Designing an antibody Fv against ribosomal protein uL29

The target was the large ribosomal subunit protein uL29 from Chloroflexota.

Target sequence: MRAKEVREMSLEKAEETLEDAREAFFKLRFQFATGQLPDTSKLRTARREIARIATVVREMERAQEVSK

Starting Fv, heavy then light chain, each numbered sequentially: VH: EVQLVQSGAEVKKPGESLKISCKGSGYSFTYPIIGWVRQMPGEGLEWLGIIGSPRSRKKYSPSFQGQVTISVDKSINTAYLHWSSLKASDTAMYFCARLEFIDEGDEVEAVGYDPWGQGTLVTVSS VL: EIQMTQSPSTLSASVGDRVTITCRASQSVGKYLAWYQQKPGKAPKLLIYKASTLHSGVPSRFSASGSGTEFTLTISGLQPDDFATYYCQQLLGSGSAFGQGTKVEIK

The predicted pose of the binder on its target:
Amino acid sequence: MRAKEVREMSLEKAEETLEDAREAFFKLRFQFATGQLPDTSKLRTARREIARIATVVREMERAQEVSK
Amino acid sequence: EVQLVQSGAEVKKPGESLKISCKGSGYSFTYPIIGWVRQMPGEGLEWLGIIGSPRSRKKYSPSFQGQVTISVDKSINTAYLHWSSLKASDTAMYFCARLEFIDEGDEVEAVGYDPWGQGTLVTVSS
Amino acid sequence: EIQMTQSPSTLSASVGDRVTITCRASQSVGKYLAWYQQKPGKAPKLLIYKASTLHSGVPSRFSASGSGTEFTLTISGLQPDDFATYYCQQLLGSGSAFGQGTKVEIK
Repeated sequence: MRAKEVREMSLEKAEETLEDAREAFFKLRFQFATGQLPDTSKLRTARREIARIATVVREMERAQEVSK
Repeated sequence: EVQLVQSGAEVKKPGESLKISCKGSGYSFTYPIIGWVRQMPGEGLEWLGIIGSPRSRKKYSPSFQGQVTISVDKSINTAYLHWSSLKASDTAMYFCARLEFIDEGDEVEAVGYDPWGQGTLVTVSS
Repeated sequence: EIQMTQSPSTLSASVGDRVTITCRASQSVGKYLAWYQQKPGKAPKLLIYKASTLHSGVPSRFSASGSGTEFTLTISGLQPDDFATYYCQQLLGSGSAFGQGTKVEIK
């Protein structure tokens, strides 16, 4: 998911999207831990997705704080 | 930094229930994976299983399936190891530990267990 | 199930010695092999991950190698702090099995 797509969301929806990305990363780590993850490059992809979404969520939070 | 703090030593009788805890703080990744490891007196390390939230996903060692219950309360970052009916053969040191993943350049690498809790000694005797 | 066999079970050595511990897997674990140090009454401490990479803060006298089914841990110039029990652990498969341990004792 691109940062532009996240910025077009409401803050609430962006936070939900971040939570979904965190859960997806956990699922991949758990699959690794149980011997069920053949492609470990998915760990990098999922972690990068979290970082991208989290950055935009923080920007949106700061923007909302300033407008109050 | 990341820390795991375990509940104190226990002295119990056969047939009693017990729940020991492992409280975590300072995690670098959301939804940590916590493993439990047993060490019987004078013996090596035995992996019991792992658990993580969300949804309390868990996996037991085949050797320990049905002997203990692993659980987590994510609201207080605490994992538990639970016996409904203790046996003398449950006498051991019990460790919790986090399965660590780190960034190494552009890669996410599985590392092993770090950190470990300090251990909980469980003594079961008549 | 992937079984880990560690040798020797006990090793007597003097300060300054070079010691080598081996770990064998019943099937390939690739590079997913960790080494731990444990002193009596203490939790294990991670030394090596990814078969050969020193964990943060581990002295350079520790080194490790291997991949697939055969792995070694070497201590070059043994120090008093190194008398402990050492464990390997595979991380690839279900069960995350430990080796049975190698106790390094003072000769």

All structures and binding effects described here were computed predictions, and none was measured.

Candidate 1. According to the model, heavy Pro54 to Val with heavy Ala110 to Ile likely diminished binding. The Fv settled into a different pose. Heavy Pro54 had rested on target Glu23 and Phe26, whereas the valine lay against target Glu15, Glu16 and Glu19, with a backbone hydrogen bond to the last. Heavy position 110 moved from target Phe32 to Phe26 and Arg29. The shift could not be assigned to either substitution, and the starting design remained the running best.

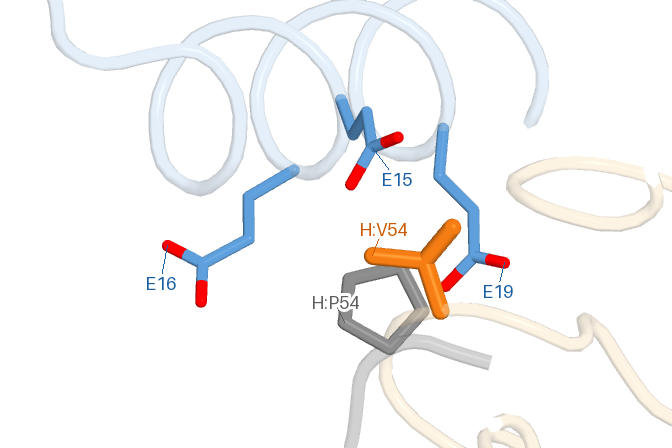
Heavy Pro54 to Val near target Glu15, Glu16 and Glu19, with the old binder laid onto the new pose and the old side chain in gray, the new in orange and target residues in blue. Here and below, any dashes link polar atoms that lie close in one sampled model; some don't hold up in repeat predictions, and the text doesn't count them.

Candidate 2. Once heavy Ser53 to Thr and light Ser94 to Met were introduced, the Fv became a far weaker binder in the prediction. Heavy Ser53 had only grazed target Phe26, and light Ser94 had made no steady contact. The variant could not be placed reliably on the target, and those sparse contacts did not explain why. Both serines stayed.

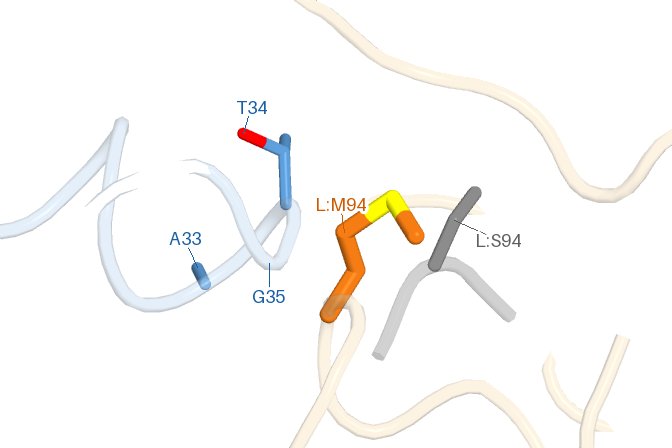
Light Ser94 to Met near target Ala33, Thr34 and Gly35, with the variant laid onto the earlier pose.

Candidate 3. As a variant of the running best, heavy Leu99 to Val with light Tyr32 to Gln was predicted to be a much weaker binder. Heavy Leu99 in CDR-H3 had pressed against target Ala33, and light Tyr32 in CDR-L1 against target Phe32. No dependable pose emerged afterward. A shorter side chain and a more polar one may have covered this nonpolar patch poorly, and the pair was dropped.

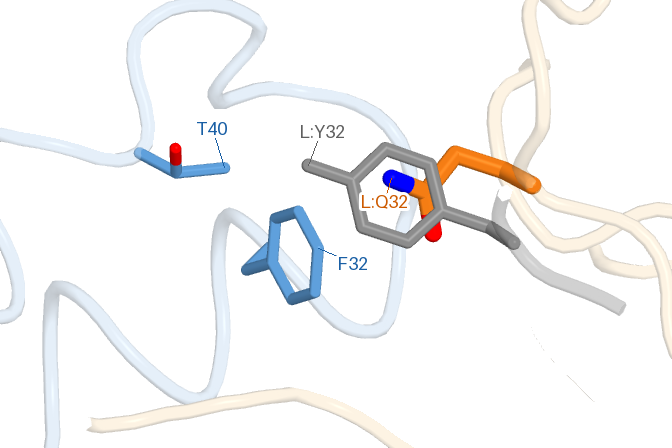
Light Tyr32 to Gln beside target Phe32 and Thr40.

Candidate 4. With heavy Thr30 to Lys and heavy Pro32 to Val, the binder was predicted to grip the target better. In CDR-H1, Thr30 had contacted target Arg22 and made a backbone hydrogen bond to target Arg29. The long, positive lysine instead formed a salt bridge with target Glu19, while heavy position 32 stayed marginal. Heavy Asp106 gained contact with target Arg44, although heavy Tyr31 lost its backbone bond to target Arg29. The new charge pair was a plausible but unisolated cause, and this candidate became the running best.

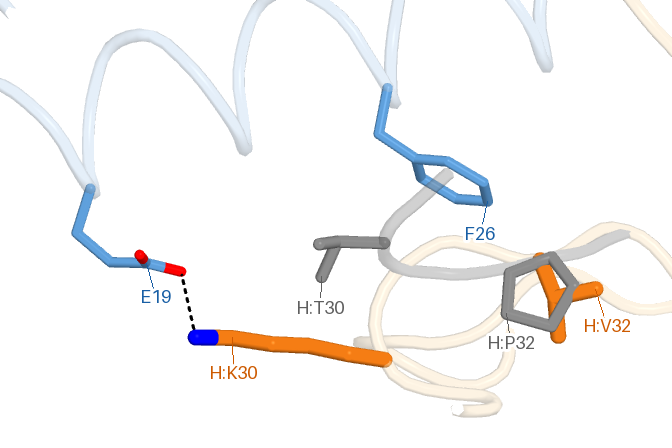
Heavy Thr30 to Lys and Pro32 to Val near target Glu19 and Phe26, with the old binder laid onto the new pose.

Candidate 5. After heavy Ile51 to Phe and heavy Asp106 to Ser, the modelled binder likely bound more loosely. Heavy Asp106 in CDR-H3 had lain against target Arg44 and formed salt bridges with target Arg47 and Arg48. The neutral serine hardly reached this basic cluster, which may have accounted for the decline. Heavy position 51 only skimmed target Phe30 either way, though heavy Ile33 also lost contact with target Phe26. Neither substitution was kept.

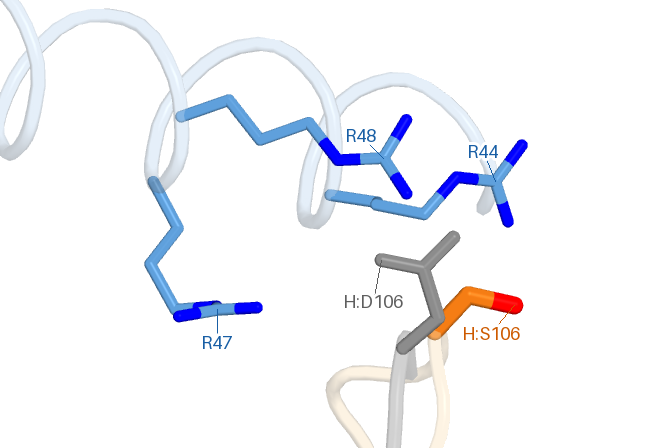
Heavy Asp106 to Ser facing target Arg44, Arg47 and Arg48.

Candidate 6. When heavy Pro54 to Val and heavy Arg57 to Glu were introduced, the predicted verdict for binding was improvement. Both CDR-H2 positions kept their aromatic partners, target Phe26 for position 54 and target Phe30 for position 57. Heavy Arg57 had also held a positive charge close to target Lys27. Glutamate removed that likely repulsion without forming a salt bridge, though the valine may have contributed too. Both substitutions entered the running best.

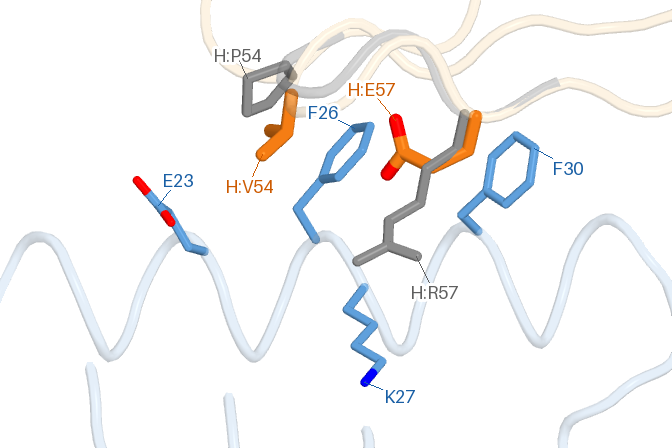
Heavy Arg57 to Glu and Pro54 to Val beside target Glu23, Phe26, Lys27 and Phe30.

Candidate 7. Going by the model, light Tyr32 to Val with light Leu92 to Gly likely had no effect on binding. The valine still met target Phe32, suggesting that a nonpolar side chain could serve there without a ring. Light position 92 only brushed target Phe32 and Gly35 before and after. The running best was unchanged.

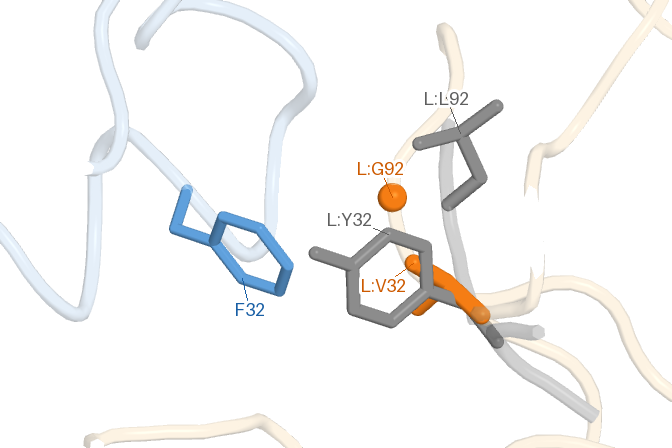
Light Leu92 to Gly and Tyr32 to Val near target Phe32.

Candidate 8. Once heavy Tyr31 to Phe and heavy Glu57 to Met were introduced, the Fv was predicted to be neither a tighter nor a weaker binder. Lacking the hydroxyl, heavy Phe31 lost the hydrogen bond to target Glu19 but still covered target Arg22, Glu23 and Phe26. Heavy Met57 kept target Phe30 and added target Phe26 and Lys27. Either these changes offset each other or neither mattered much, and the pair was not adopted.

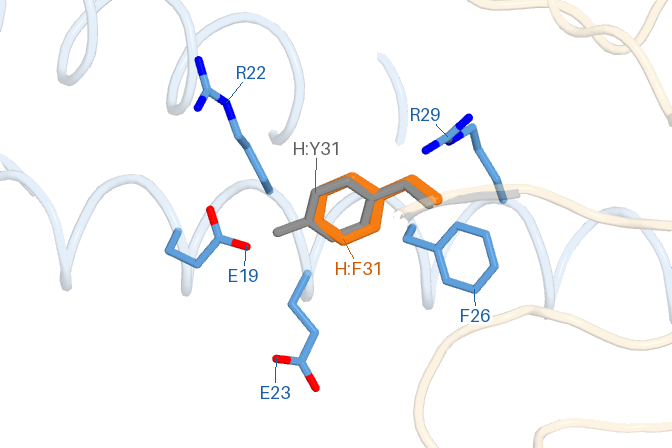
Heavy Tyr31 to Phe among target Glu19, Arg22, Glu23, Phe26 and Arg29.

Candidate 9. As a variant of the running best, heavy Tyr31 to Met with light Tyr32 to Phe was computed to be an about equally effective binder. Methionine also gave up the bond to target Glu19 while spanning target Arg22, Glu23 and Phe26, which suggested that this coverage mattered more than the hydroxyl. Light Phe32 stayed against target Phe32. Other contacts were traded, with heavy Phe101 leaving target Phe32 and heavy Val108 reaching target Arg44. The running best stood.

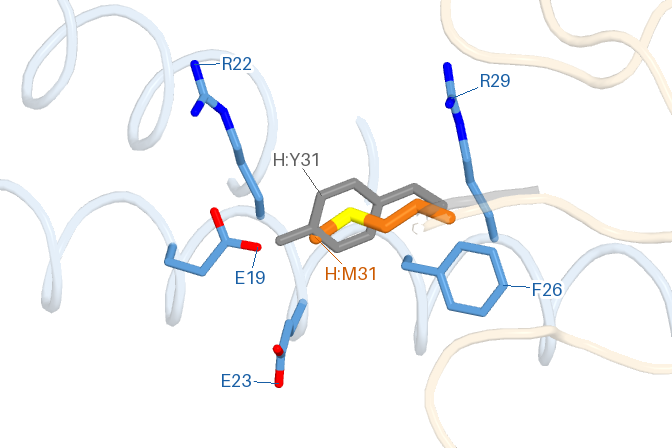
Heavy Tyr31 to Met among target Glu19, Arg22, Glu23, Phe26 and Arg29.

Candidate 10. With heavy Gly105 to Asp and heavy Ala110 to Ile, the binder gripped the target better in the model. Heavy position 105 had no steady contact in either form, and position 110 kept target Phe32, so the contacts offered no clear explanation. Isoleucine may have covered that ring more fully, or aspartate may have suited the basic surface facing CDR-H3. Isoleucine here and heavy Val54 had both appeared in candidate 1, so their effects seemed to depend on the surrounding sequence. This became the running best.

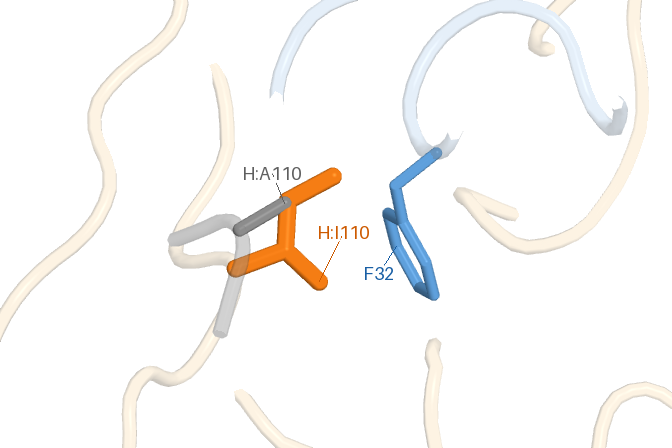
Heavy Ala110 to Ile against target Phe32.

Candidate 11. After heavy Gly52 to Ala and light Ser94 to Lys, the binder was expected to bind more loosely. Alanine pressed on target Phe26 and Phe30, which glycine had scarcely reached, while light position 94 remained at the fringe near target Thr34. Heavy Arg55 now sat close to the like charge of target Lys27. Heavy Phe101 lost target Phe32, and heavy Val108 exchanged target Arg47 for Arg29. The added methyl may have disturbed a close fit, and the pair was discarded.

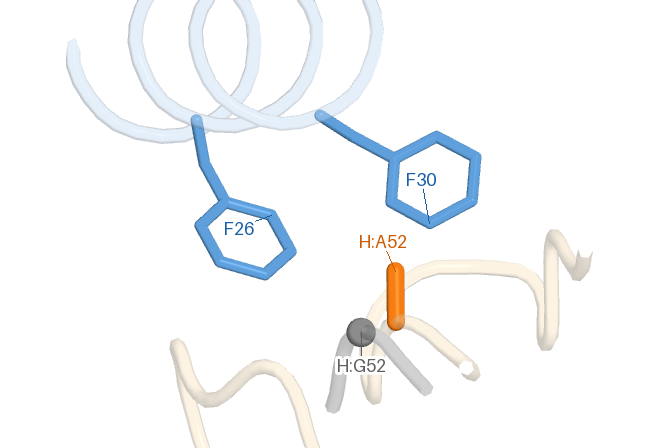
Heavy Gly52 to Ala beside target Phe26 and Phe30.

Candidate 12. When heavy Tyr31 to Leu and heavy Asp103 to Thr were introduced, the computed verdict for binding was impairment. Leucine retained only target Phe26, losing target Arg22, Glu23 and the bond to Glu19, perhaps because it lacked the reach of phenylalanine or methionine. Heavy Thr103 still touched target Arg47 but could not form the salt bridge. Heavy Phe101 and Val108 also lost target Phe32 and Arg47, respectively. Neither substitution was carried forward.

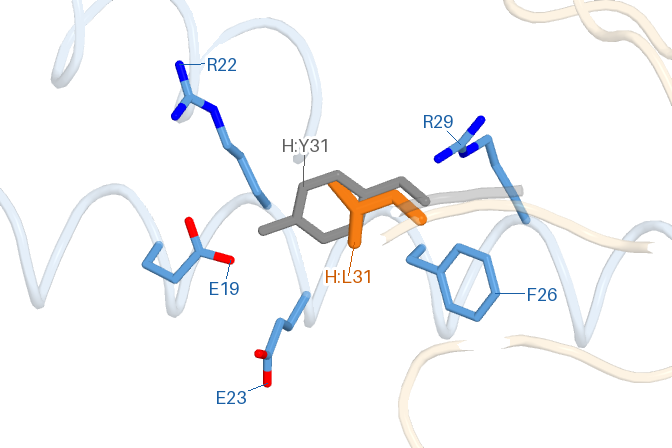
Heavy Tyr31 to Leu among target Glu19, Arg22, Glu23, Phe26 and Arg29.

Candidate 13. From what the model said, heavy Tyr31 to Arg with heavy Val32 to Arg likely diminished binding. Heavy Arg31 formed a salt bridge with target Glu19, but lost target Glu23 and brought a positive charge close to target Arg22. Heavy position 32 still only grazed target Phe26. Heavy Asp103 gained a salt bridge to target Arg29, while those from heavy Arg55 to target Glu23 and heavy Glu107 to target Arg44 disappeared. Added positive charge seemed a poor match for this mixed patch, and the running best was retained.

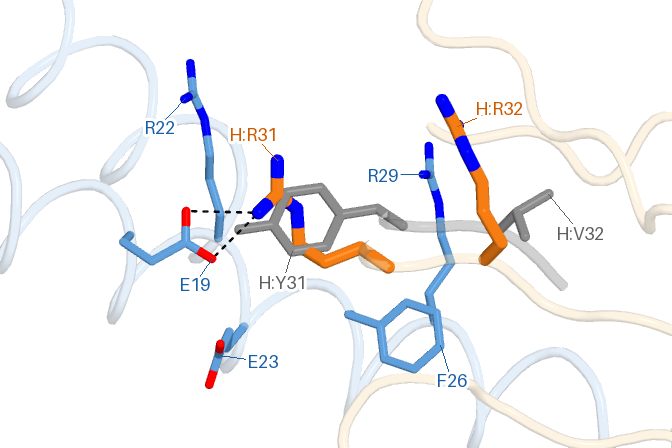
Heavy Tyr31 to Arg and Val32 to Arg near target Glu19, Arg22, Glu23, Phe26 and Arg29.

Candidate 14. Once heavy Tyr31 to Gly and heavy Ile51 to Trp were introduced, the Fv became a far weaker predicted binder. Glycine replaced all the tyrosine's contacts with just a backbone hydrogen bond to target Arg29. Heavy Trp51 hardly met target Phe30, and heavy Ile33 lost target Phe26, as it had alongside heavy Phe51. The empty space at heavy position 31 was a likely cause, possibly compounded by bulk at 51. Both were rejected.

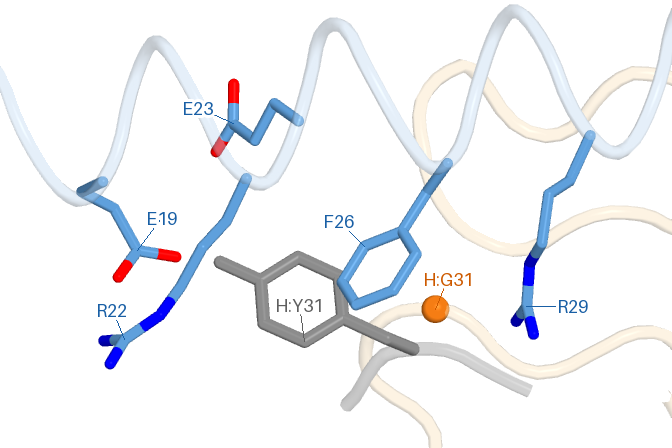
Heavy Tyr31 to Gly among target Glu19, Arg22, Glu23, Phe26 and Arg29.

Candidate 15. As a variant of the running best, heavy Ile50 to Tyr with heavy Phe101 to Ile was modelled as a much weaker binder. Heavy Ile50 had fitted against target Phe30, Ala33 and Thr34, and heavy Phe101 against target Arg29 and Phe32. The variant yielded no trustworthy pose. Tyrosine may have crowded the first site, or isoleucine may have underfilled the second. The original residues stayed.

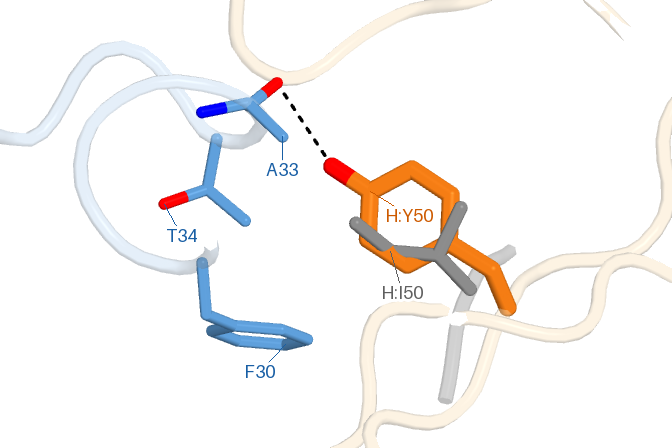
Heavy Ile50 to Tyr beside target Phe30, Ala33 and Thr34.

Candidate 16. With heavy Val108 to Arg and light Leu92 to Ile, the binder was predicted to grip the target worse. Heavy Val108 had nestled against target Phe25, Leu43 and Arg47, whereas arginine left that site and only brushed target Phe32. Heavy Glu107 also lost its salt bridge to target Arg44, and light position 92 stayed peripheral. A long, positive side chain probably did not suit a nonpolar site bordered by arginines. The pair was set aside.

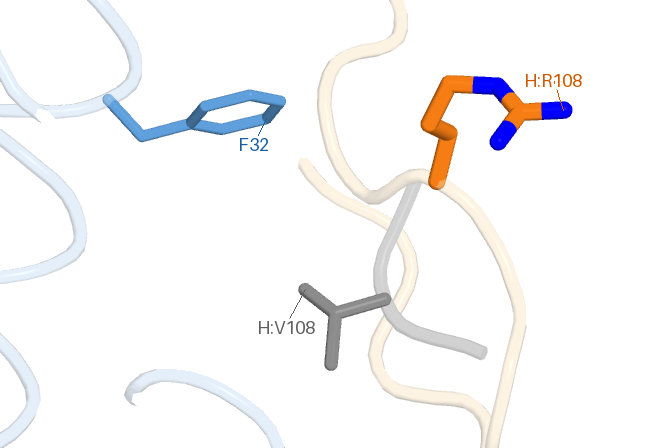
Heavy Val108 to Arg near target Phe32, with the old binder laid onto the new pose.

Candidate 17. After heavy Asp103 to Asn and light Gly93 to Arg, the modelled binder likely bound as before. Asparagine stayed against target Arg47 without the salt bridge, and light position 93 only skirted target Ala33 and Gly35 in both forms. That bridge therefore seemed dispensable, pointing to the loss of coverage at heavy position 31 as the likelier trouble in candidate 12. The running best did not change.

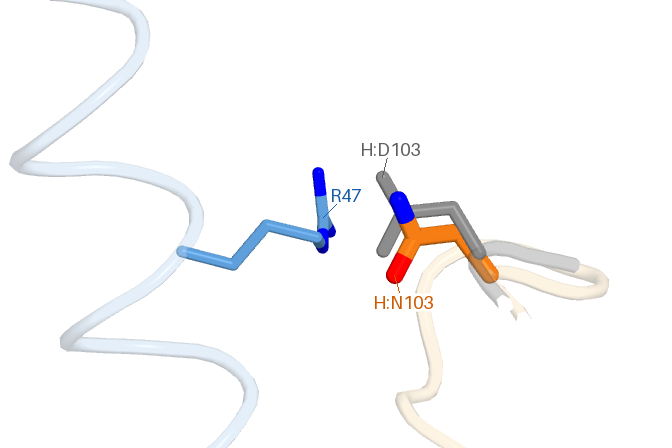
Heavy Asp103 to Asn against target Arg47.

The overall best was candidate 10, which carried heavy Lys30, Val32, Val54, Glu57, Asp105 and Ile110 with the original light chain. It was predicted to bind far better than the starting design, with a confidently modelled interface.

Final sequence: VH: EVQLVQSGAEVKKPGESLKISCKGSGYSFKYVIIGWVRQMPGEGLEWLGIIGSVRSEKKYSPSFQGQVTISVDKSINTAYLHWSSLKASDTAMYFCARLEFIDEDDEVEIVGYDPWGQGTLVTVSS VL: EIQMTQSPSTLSASVGDRVTITCRASQSVGKYLAWYQQKPGKAPKLLIYKASTLHSGVPSRFSASGSGTEFTLTISGLQPDDFATYYCQQLLGSGSAFGQGTKVEIK

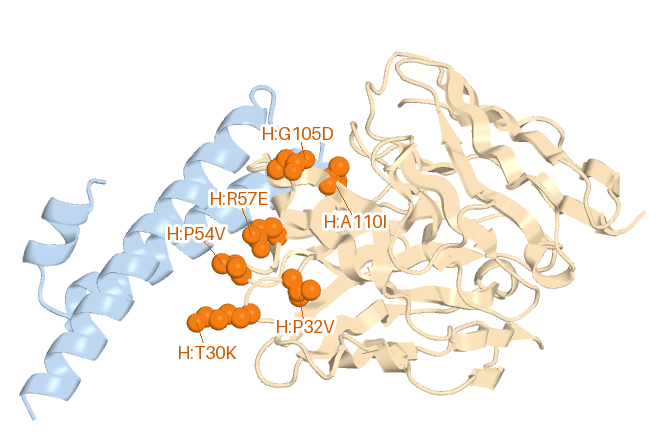
The final complex, with the target in pale blue, the binder in pale orange and the side chains that differ from the start as orange spheres.

The predictions favored a largely heavy-chain interface with nonpolar cover over the target's exposed phenylalanines. Heavy Ile33, Ile50 and Val54 together covered target Phe26, Phe30 and Ala33, while heavy Phe101, heavy Ile110 and light Tyr32 met target Phe32, with valine or phenylalanine tolerated at the light position. Heavy position 108 suited a compact nonpolar residue against target Phe25 and Leu43. Heavy position 31 called for a large uncharged side chain, such as tyrosine, phenylalanine or methionine, spanning target Arg22, Glu23 and Phe26.

Around this core, the predictions favored complementary charge: heavy Lys30 and Arg55 opposite target Glu19 and Glu23, heavy Asp106 and Glu107 opposite target Arg48 and Arg44, and an acidic or neutral residue at heavy position 57 near target Lys27. They disfavored variants with arginine at heavy 31 or 108, too little reach at heavy 31, no acid at heavy 106, or added bulk at heavy 50 to 53. Because substitutions were always tested in pairs, each of these preferences remained an inference.